Designing a minibinder against a DUF5655 domain-containing protein from Bacteroidota

Target sequence: MDYIAENPRIAHFFAGKSDITKSLFNHFIAEYYKIGHLHLVPTKTMIALATTGDDGPRIAWVSQLGKNFVHVVFPFRQLYPDNLCFTKMGQVPGSNQYNHHFRMYNPEDVNAEVKKFMKLAYKELG

Starting binder sequence: GFENLTEEELIERADKALEEALKIIEEDDEELMEFMLLFDQFLDMAKDEKTRKIIEAKYDLIMEKKKKYKDKFGDDDDDQ

Computed backbone of the complex, before any changes:
């Protein structure tokens, strides 16, 4: 599925981006749709993933579209330090938000561990 | 997450975030990404156009200052 074509309001984030990066984004979203329905909501600089509509809970952000990677942040309500998949984790000061950073270079990076956290975000934040 | 913040509280938090981001703007793009996301959330939460414009001005200031340092260090660093 081409979720960029199906969502014209996020298309501008992909201007000048490689086919590799677009394919990674589409793969990540396809894997998320196996868990549950998402709304892809453009913000000023990012793509928010929301569950119950455009104004619904944000369960993740696609925060950067790189040359050959997609960067995703999960705003969990606690730290999950026992993992192999997050490149960075930390508390947002003055909040109960703990940003967990996932960087995807290959379709295989969306593995069983990442899918577990994708499901967790959907259930706990959605 | 940030729940039940008033427009005034969003502006106050944006002011604090701006102050902290300016302290690290010369040091680390990864830390700055956290502030970019924070501002994105505040803008996403703001209901009043006035509030949005205030927060956007703070965000734009950070990005303008970062652009100067980005040109110095390059923004196409190896992703691998």
């Amino acid at each position: 599925m081409d979720y960029i074509a199906e969502n014209p309001r996020i298309a501008h984030f992909f201007a000048g981006k490689s086919d590799i990066t677009k394919s990674l984004f589409n793969h990540f979203i396809a894997e998320y749709y196996k868990i549950g329905h998402l709304h892809l909501v453009p913000t000023k600089t990012m793509i928010a993933l929301a569950t119950t509509g455009d104004d619904g809970p944000r369960i993740a952000w696609v925060s950067q579209l790189g040359k050959n990677f997609v960067h995703v942040v999960f705003p969990f309500r606690q730290l999950y330090p026992d993992n192999l998949c997050f490149t960075k984790m930390g508390q947002v000061p003055g909040s109960n938000q703990y940003n967990h950073h996932f960087r995807m270079y290959n379709p295989e990076d969306v593995n069983a561990e990442v899918k577990k956290f994708m499901k967790l975000a959907y259930k706990e934040l959605g | 997450g940030f729940e039940n913040l008033t427009e005034e509280e969003l502006i106050e938090r944006a002011d604090k975030a701006l102050e902290e981001a300016l302290k690290i703007i010369e040091e680390d793009d990864e830390e700055l990404m956290e502030f970019m996301l924070l501002f994105d959330q505040f803008l996403d939460m703001a209901k009043d156009e006035k509030t949005r414009k205030i927060i956007e001005a703070k965000y734009d200031l950070i990005m303008e200052k970062k652009k100067k340092y980005k040109d110095k260090f390059g923004d196409d660093d190896d992703d691998q």

All structures here are computer models, and every effect on binding is predicted from them rather than measured.

The first variant combines F2L and E30R, and predicted affinity decreases sharply. The binder's Phe2, in its N-terminal loop, rests against the target's Val92 and Ser95, whereas the smaller leucine reaches only Ser95. On binder helix 2, Glu30 grazes the target's Lys88, but arginine finds no lasting partner. Lost nonpolar contact and a positive charge near lysine could both contribute.

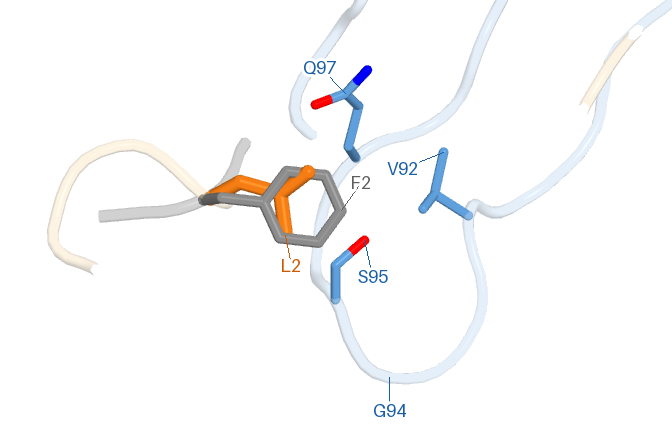
F2L is shown with the old side chain gray, the new one orange, and target residues Val92, Gly94, Ser95 and Gln97 blue. In every panel, a dashed line is a polar contact in that particular model; only those that persist from model to model count as bonds in the text.

With M33T, D44E, E56Q and Q80I, the predicted effect is negative. The binder's Met33, on helix 2, lies against the target's His71, while the shorter threonine meets His101 instead. Binder Glu44 preserves the salt bridge to target Arg58, and the other edits change little, making position 33 the likeliest cause.

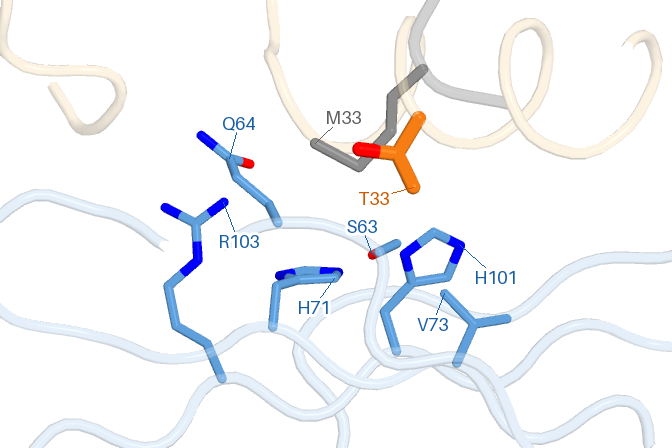
M33T is shown with target residues including His71, Val73 and His101.

E30I and D40E together are predicted to improve binding. The binder's Ile30 settles against the target's His71, Lys88 and His101, offering a nonpolar surface to the rings and lysine stem. Further along helix 2, Glu40 retains aspartate's hydrogen bonds to target Thr43 and Thr45 and its contact with Met46. Its extra length also reaches the Lys44 backbone and Trp61. Either edit could explain the gain, and both enter the parent sequence, the best design so far.

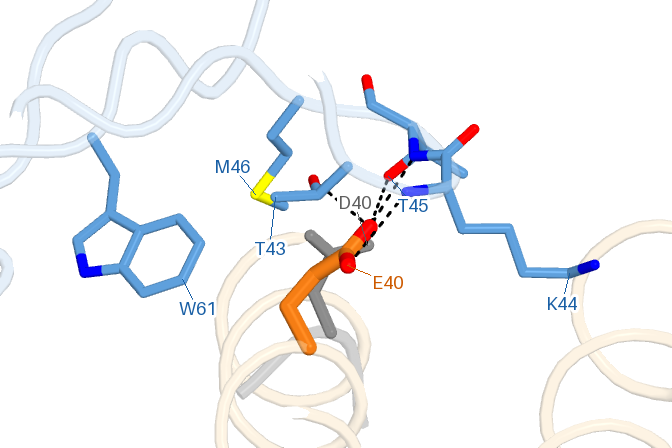
D40E is shown with target residues Thr43, Lys44, Thr45, Met46 and Trp61.

G1Q and Q80L leave predicted affinity essentially unchanged. The binder's first residue still pairs its backbone with the target's Asn96, and trades a hydrogen bond to Gln97 for packing. At the other terminus, leucine gives up contact with target Gln64 and only brushes Lys17. Both ends seem tolerant of these edits, which are not kept.

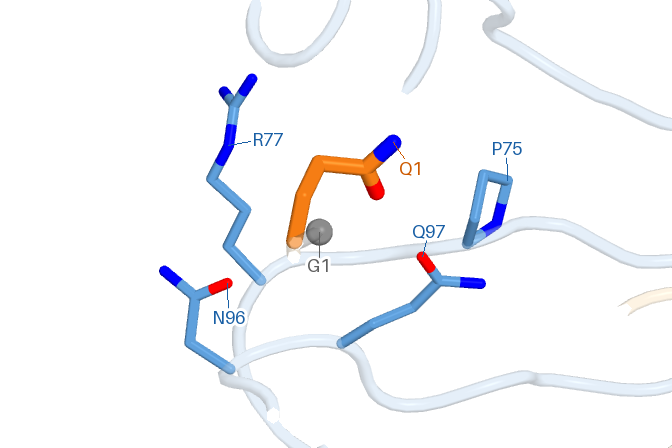
G1Q is shown with target residues Pro75, Arg77, Asn96 and Gln97.

The variant carrying I30E, E40F, D60Y and D76G is a far poorer predicted binder. The model cannot place it reliably, so its contacts are unknown. Phenylalanine cannot reproduce the side-chain hydrogen bonds of binder Glu40, and tyrosine cannot replace the salt bridge from Asp60, on helix 3, to target Lys44. The nonpolar Ile30 is also gone.

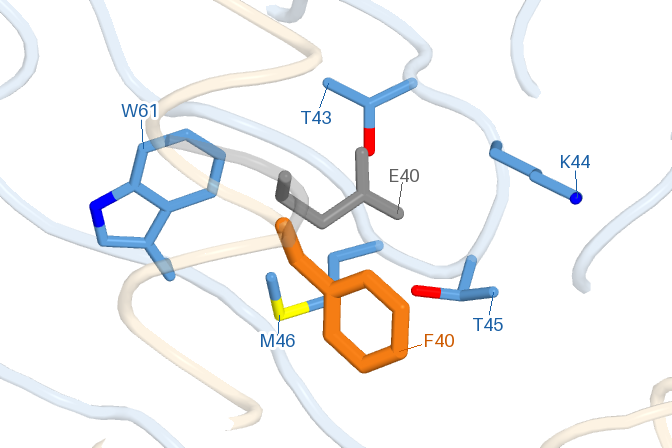
E40F is shown with target residues Thr43, Lys44, Thr45, Met46 and Trp61.

Next come I24V, E31K, E34D and L61I, and predicted affinity increases. On binder helix 2, the shorter Asp34 maintains hydrogen bonds to the target's Asn99 and His101. Lys31 abandons the salt bridge to target Lys88, but the binder's Asp28 takes it over from a nearby loop. Positions 24 and 61 have no persistent target contact. These exchanges do not clearly explain the gain, and all four edits join the parent sequence.

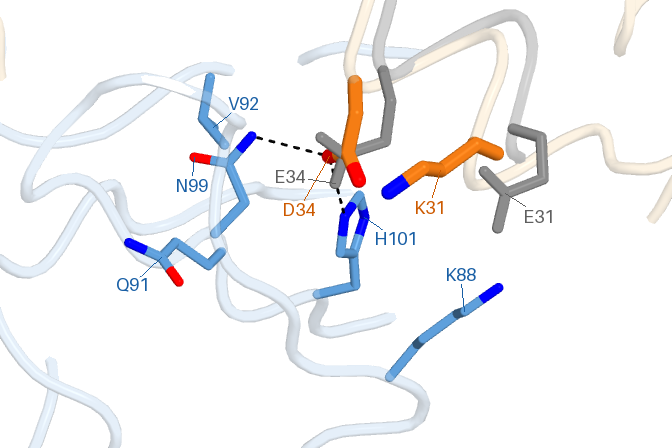
E34D and E31K are shown with target residues including Lys88, Asn99 and His101.

F2H, I30T, L37M and L43Q bring a large predicted loss. Binder His2 leaves the target's Ser95, and Gln43 only skims the Lys44 that leucine rested on. Thr30 keeps isoleucine's partners, while Met37, on helix 2, adds target Pro75 to leucine's Met46, Trp61 and Val73. The hydrogen bond from Arg13, on binder helix 1, to the target's Gly94 backbone disappears. Making several nonpolar contacts more polar may be costly.

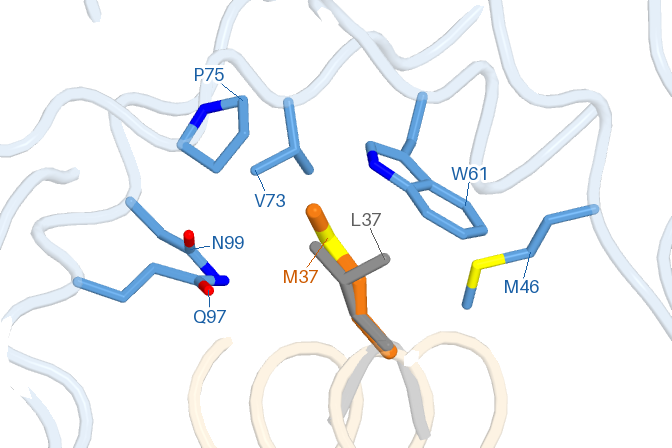
L37M is shown with target residues including Met46, Trp61, Val73 and Pro75.

R13I, M33G, L38E and K65Q are predicted to impair binding severely. The binder shifts on the target. Its Ile13 touches target Ser95 but cannot supply arginine's hydrogen bond to Gly94. Gly33 forfeits methionine's contacts with target Ser63, Gln64, His71 and His101, and glycine may also loosen the helix. Binder Glu38 stays against target Val92, putting a charge where leucine offered a nonpolar match.

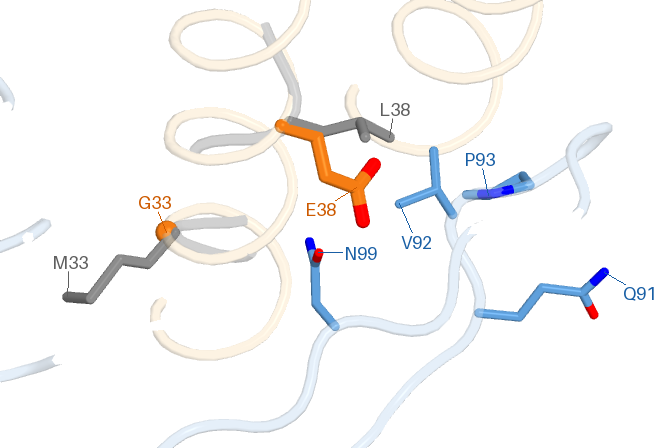
M33G and L38E are shown with target residues including Val92 and Pro93, with the old binder laid onto the new pose.

For M33A, D34E, Y59F and K66R, the result is a predicted loss. Binder Ala33 appears too short to reach methionine's partners. On helix 3, Phe59 still lies against the target's Lys44 and Thr45 but lacks tyrosine's hydroxyl for bonding to Thr45. Binder Glu34 keeps its hydrogen bonds, although the Asp28 salt bridge to target Lys88 is lost.

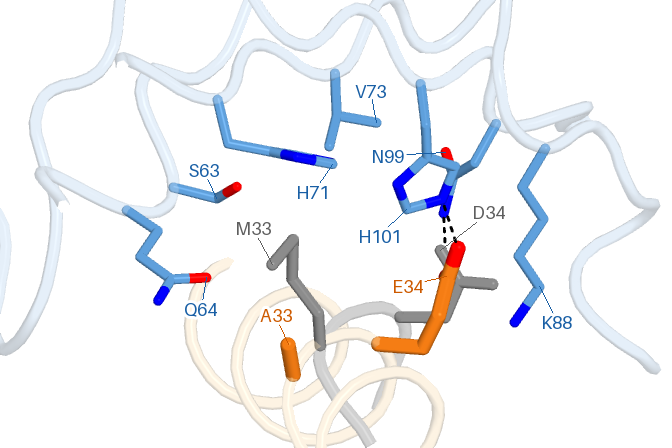
D34E and M33A are shown with target residues including His71, Asn99 and His101.

Predicted affinity decreases steeply with M33H, D34K, E40L and Y59N. No dependable bound arrangement emerges. In the parent sequence, the acids at 34 and 40 hydrogen-bond to separate target patches, around Asn99 and Thr45. Replacing both, along with Met33 and Tyr59, plausibly removes too many anchors.

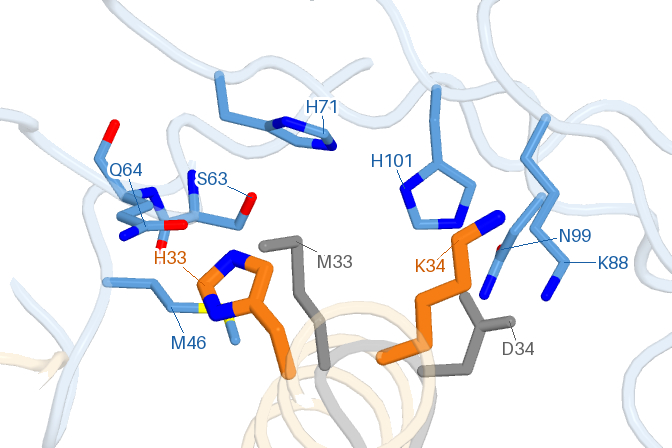
M33H and D34K are shown with target residues including His71, Asn99 and His101, with the variant laid onto the earlier design's pose.

Pairing L37F with D44N has a strongly negative predicted effect. Binder Phe37 touches the same target residues as leucine, but the neutral Asn44 loses the salt bridge to target Arg58. The binder's Gln41 also comes off Trp61, and its Arg13 releases Gly94. The ring may be displacing other contacts, though the lost charge could matter too.

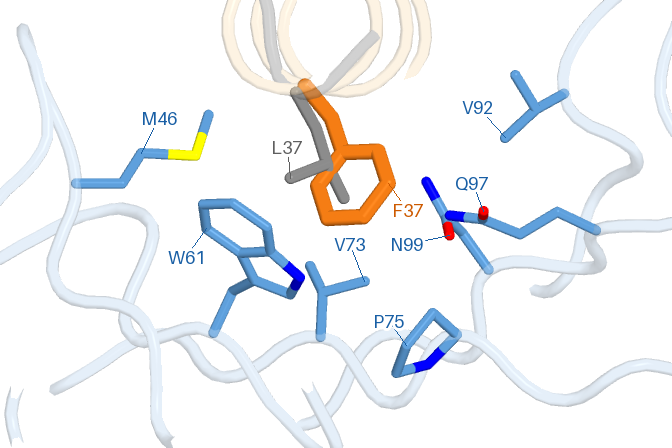
L37F is shown with target residues including Met46, Trp61 and Val73.

F2K and L43F make a much poorer predicted binder. Neither new side chain holds on to the target, where Phe2 had met Ser95 and Leu43 had met Lys44. Binder Glu56 gains a salt bridge to Lys44, but the Arg13 bond to Gly94 goes again. Every replacement of Phe2 so far accompanies a large predicted loss, though never as a lone edit.

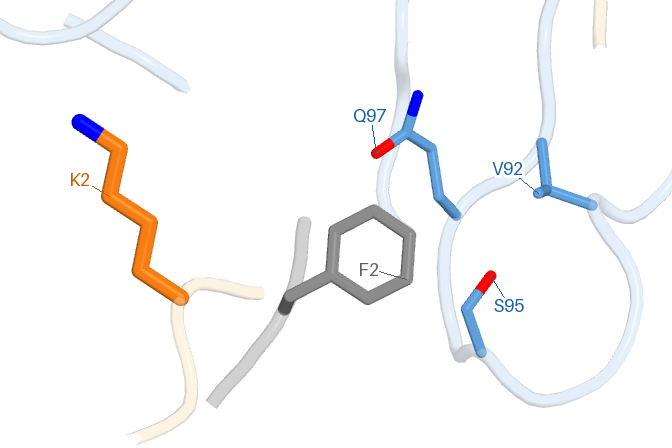
F2K is shown with target residues Val92, Ser95 and Gln97.

M33L and Y59E are predicted to impair binding. Binder Leu33 keeps the target's Ser63, Gln64 and His71 but misses His101, suggesting that methionine's longer, unbranched chain spans this surface better. Binder Glu59 preserves tyrosine's contacts with target Lys44 and Thr45, including the hydrogen bond, but offers no broad ring.

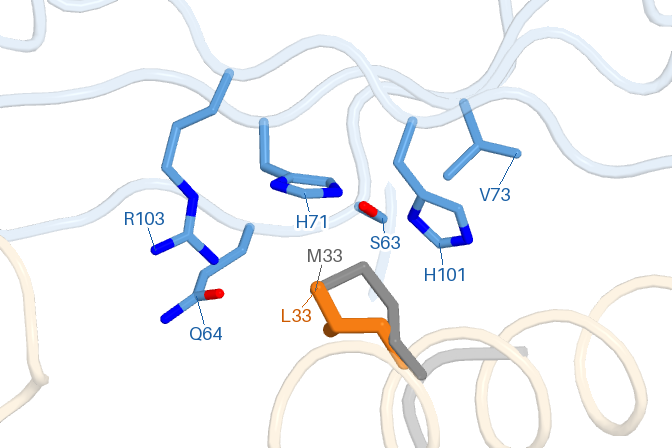
M33L is shown with target residues including Ser63, Gln64, His71 and His101.

With E40K and D44N, the predicted loss is large. The model finds no trustworthy placement. Binder Glu40 had accepted hydrogen bonds from the target's loop at Thr43 to Thr45, where lysine would be a donor and a positive charge beside Lys44. The bridge to target Arg58 also loses its acid. Since the earlier variant with D44N could still be placed, Lys40 is the stronger suspect.

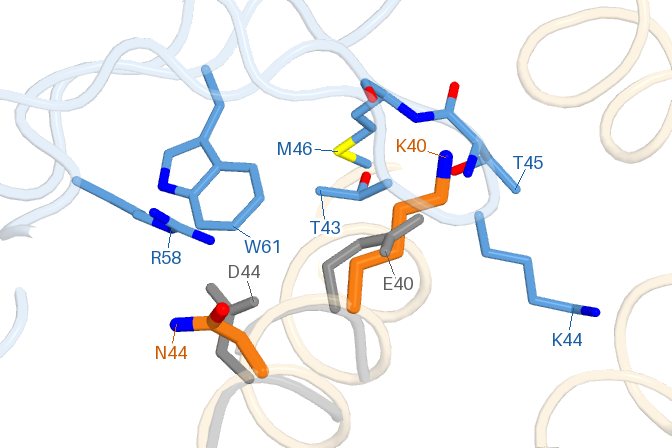
E40K and D44N are shown with target residues including Lys44, Thr45 and Arg58, with the variant laid onto the earlier design's pose.

Under G1S, L37I, E40Q and L43M, predicted affinity decreases. Binder Gln40 still bonds to the target's Lys44 backbone but loses the hydrogen bonds to Thr43 and Thr45, suggesting that an amide only partly replaces the carboxylate. Binder Ile37 keeps leucine's partners, while Ser1 and Met43 make only glancing contacts.

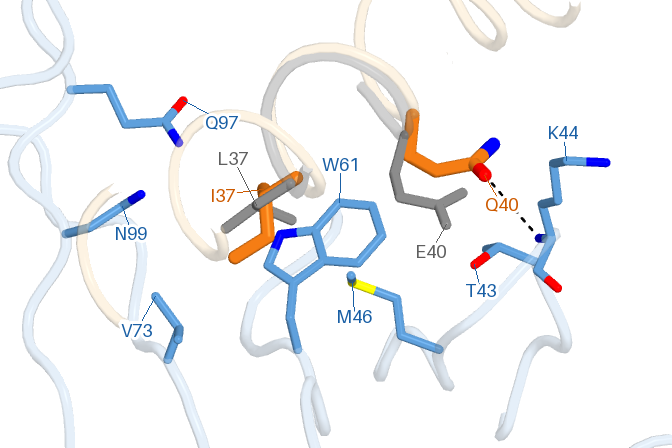
E40Q and L37I are shown with target residues including Thr43, Lys44 and Trp61.

L37F and Y59W have a markedly negative predicted effect. Binder Phe37 extends to the target's Pro75 and Asn99, yet binder Met33 loses Ser63 and Arg13 loses Gly94. Trp59 keeps its packing but not the hydrogen bond to target Thr45. Both variants containing Phe37 fare badly, consistent with crowding at this site, although neither isolates it.

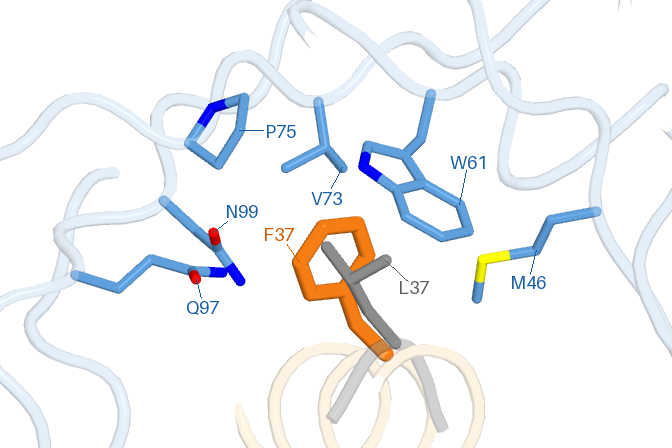
L37F is shown with target residues including Trp61, Val73, Pro75 and Asn99.

The combination of L38M and F73M yields a predicted gain. Binder Met38 lies against the target's Val92 as leucine did, and position 73, on helix 3, has no lasting target contact before or after. Binder Gly1 regains its backbone pairing with target Asn96, while Met36 leaves Thr45. Methionine's flexibility may ease the fit, but the contacts give no clear explanation. Both edits are kept.

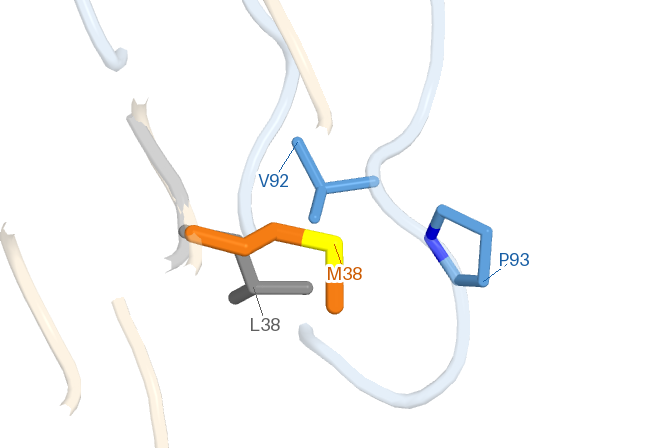
L38M is shown with target residues Val92 and Pro93.

This variant is the best overall and a far better predicted binder than the start, with a confidently modelled interface. It carries I24V, E30I, E31K, E34D, L38M, D40E, L61I and F73M.

Final binder sequence: GFENLTEEELIERADKALEEALKVIEEDDIKLMDFMLMFEQFLDMAKDEKTRKIIEAKYDIIMEKKKKYKDKMGDDDDDQ

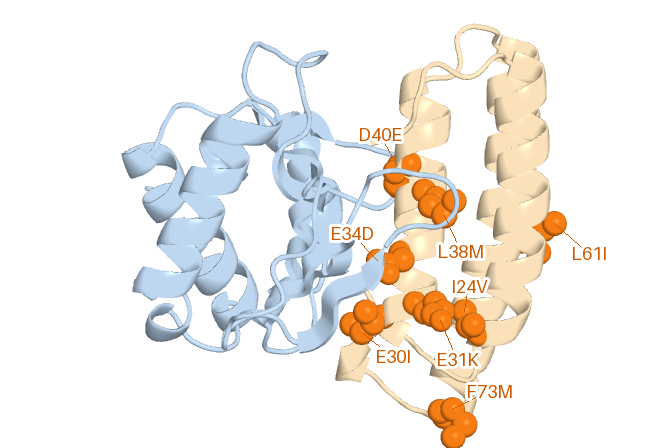
The final complex is shown with the target pale blue, the binder pale orange, and side chains that differ from the start as orange spheres.

The predictions favor a binder whose helix 2 lays well-fitted nonpolar side chains across the target's strands. Ile30 meets the target's Lys88 and His101, Met33 spans Ser63, Gln64, His71 and His101, and Leu37 sits on Met46, Trp61 and Val73. Acids surround this core, with binder Glu40 hydrogen-bonding to the loop at Thr43 to Thr45, Asp34 bonding to Asn99 and His101, and Asp28, Asp44 and Asp60 pairing with Lys88, Arg58 and Lys44, respectively.

At the edges, the predictions favor binder Phe2, Arg13 and Met38 against the target's loop from Val92 to Ser95, with Leu43 against Lys44 and Tyr59 bonding to Thr45. They argue against losing the acid at binder position 40 or 44, shortening Met33, placing an aromatic ring at 37, or replacing Phe2 or Tyr59. Because every variant combines edits, these preferences are inferences from recurring patterns.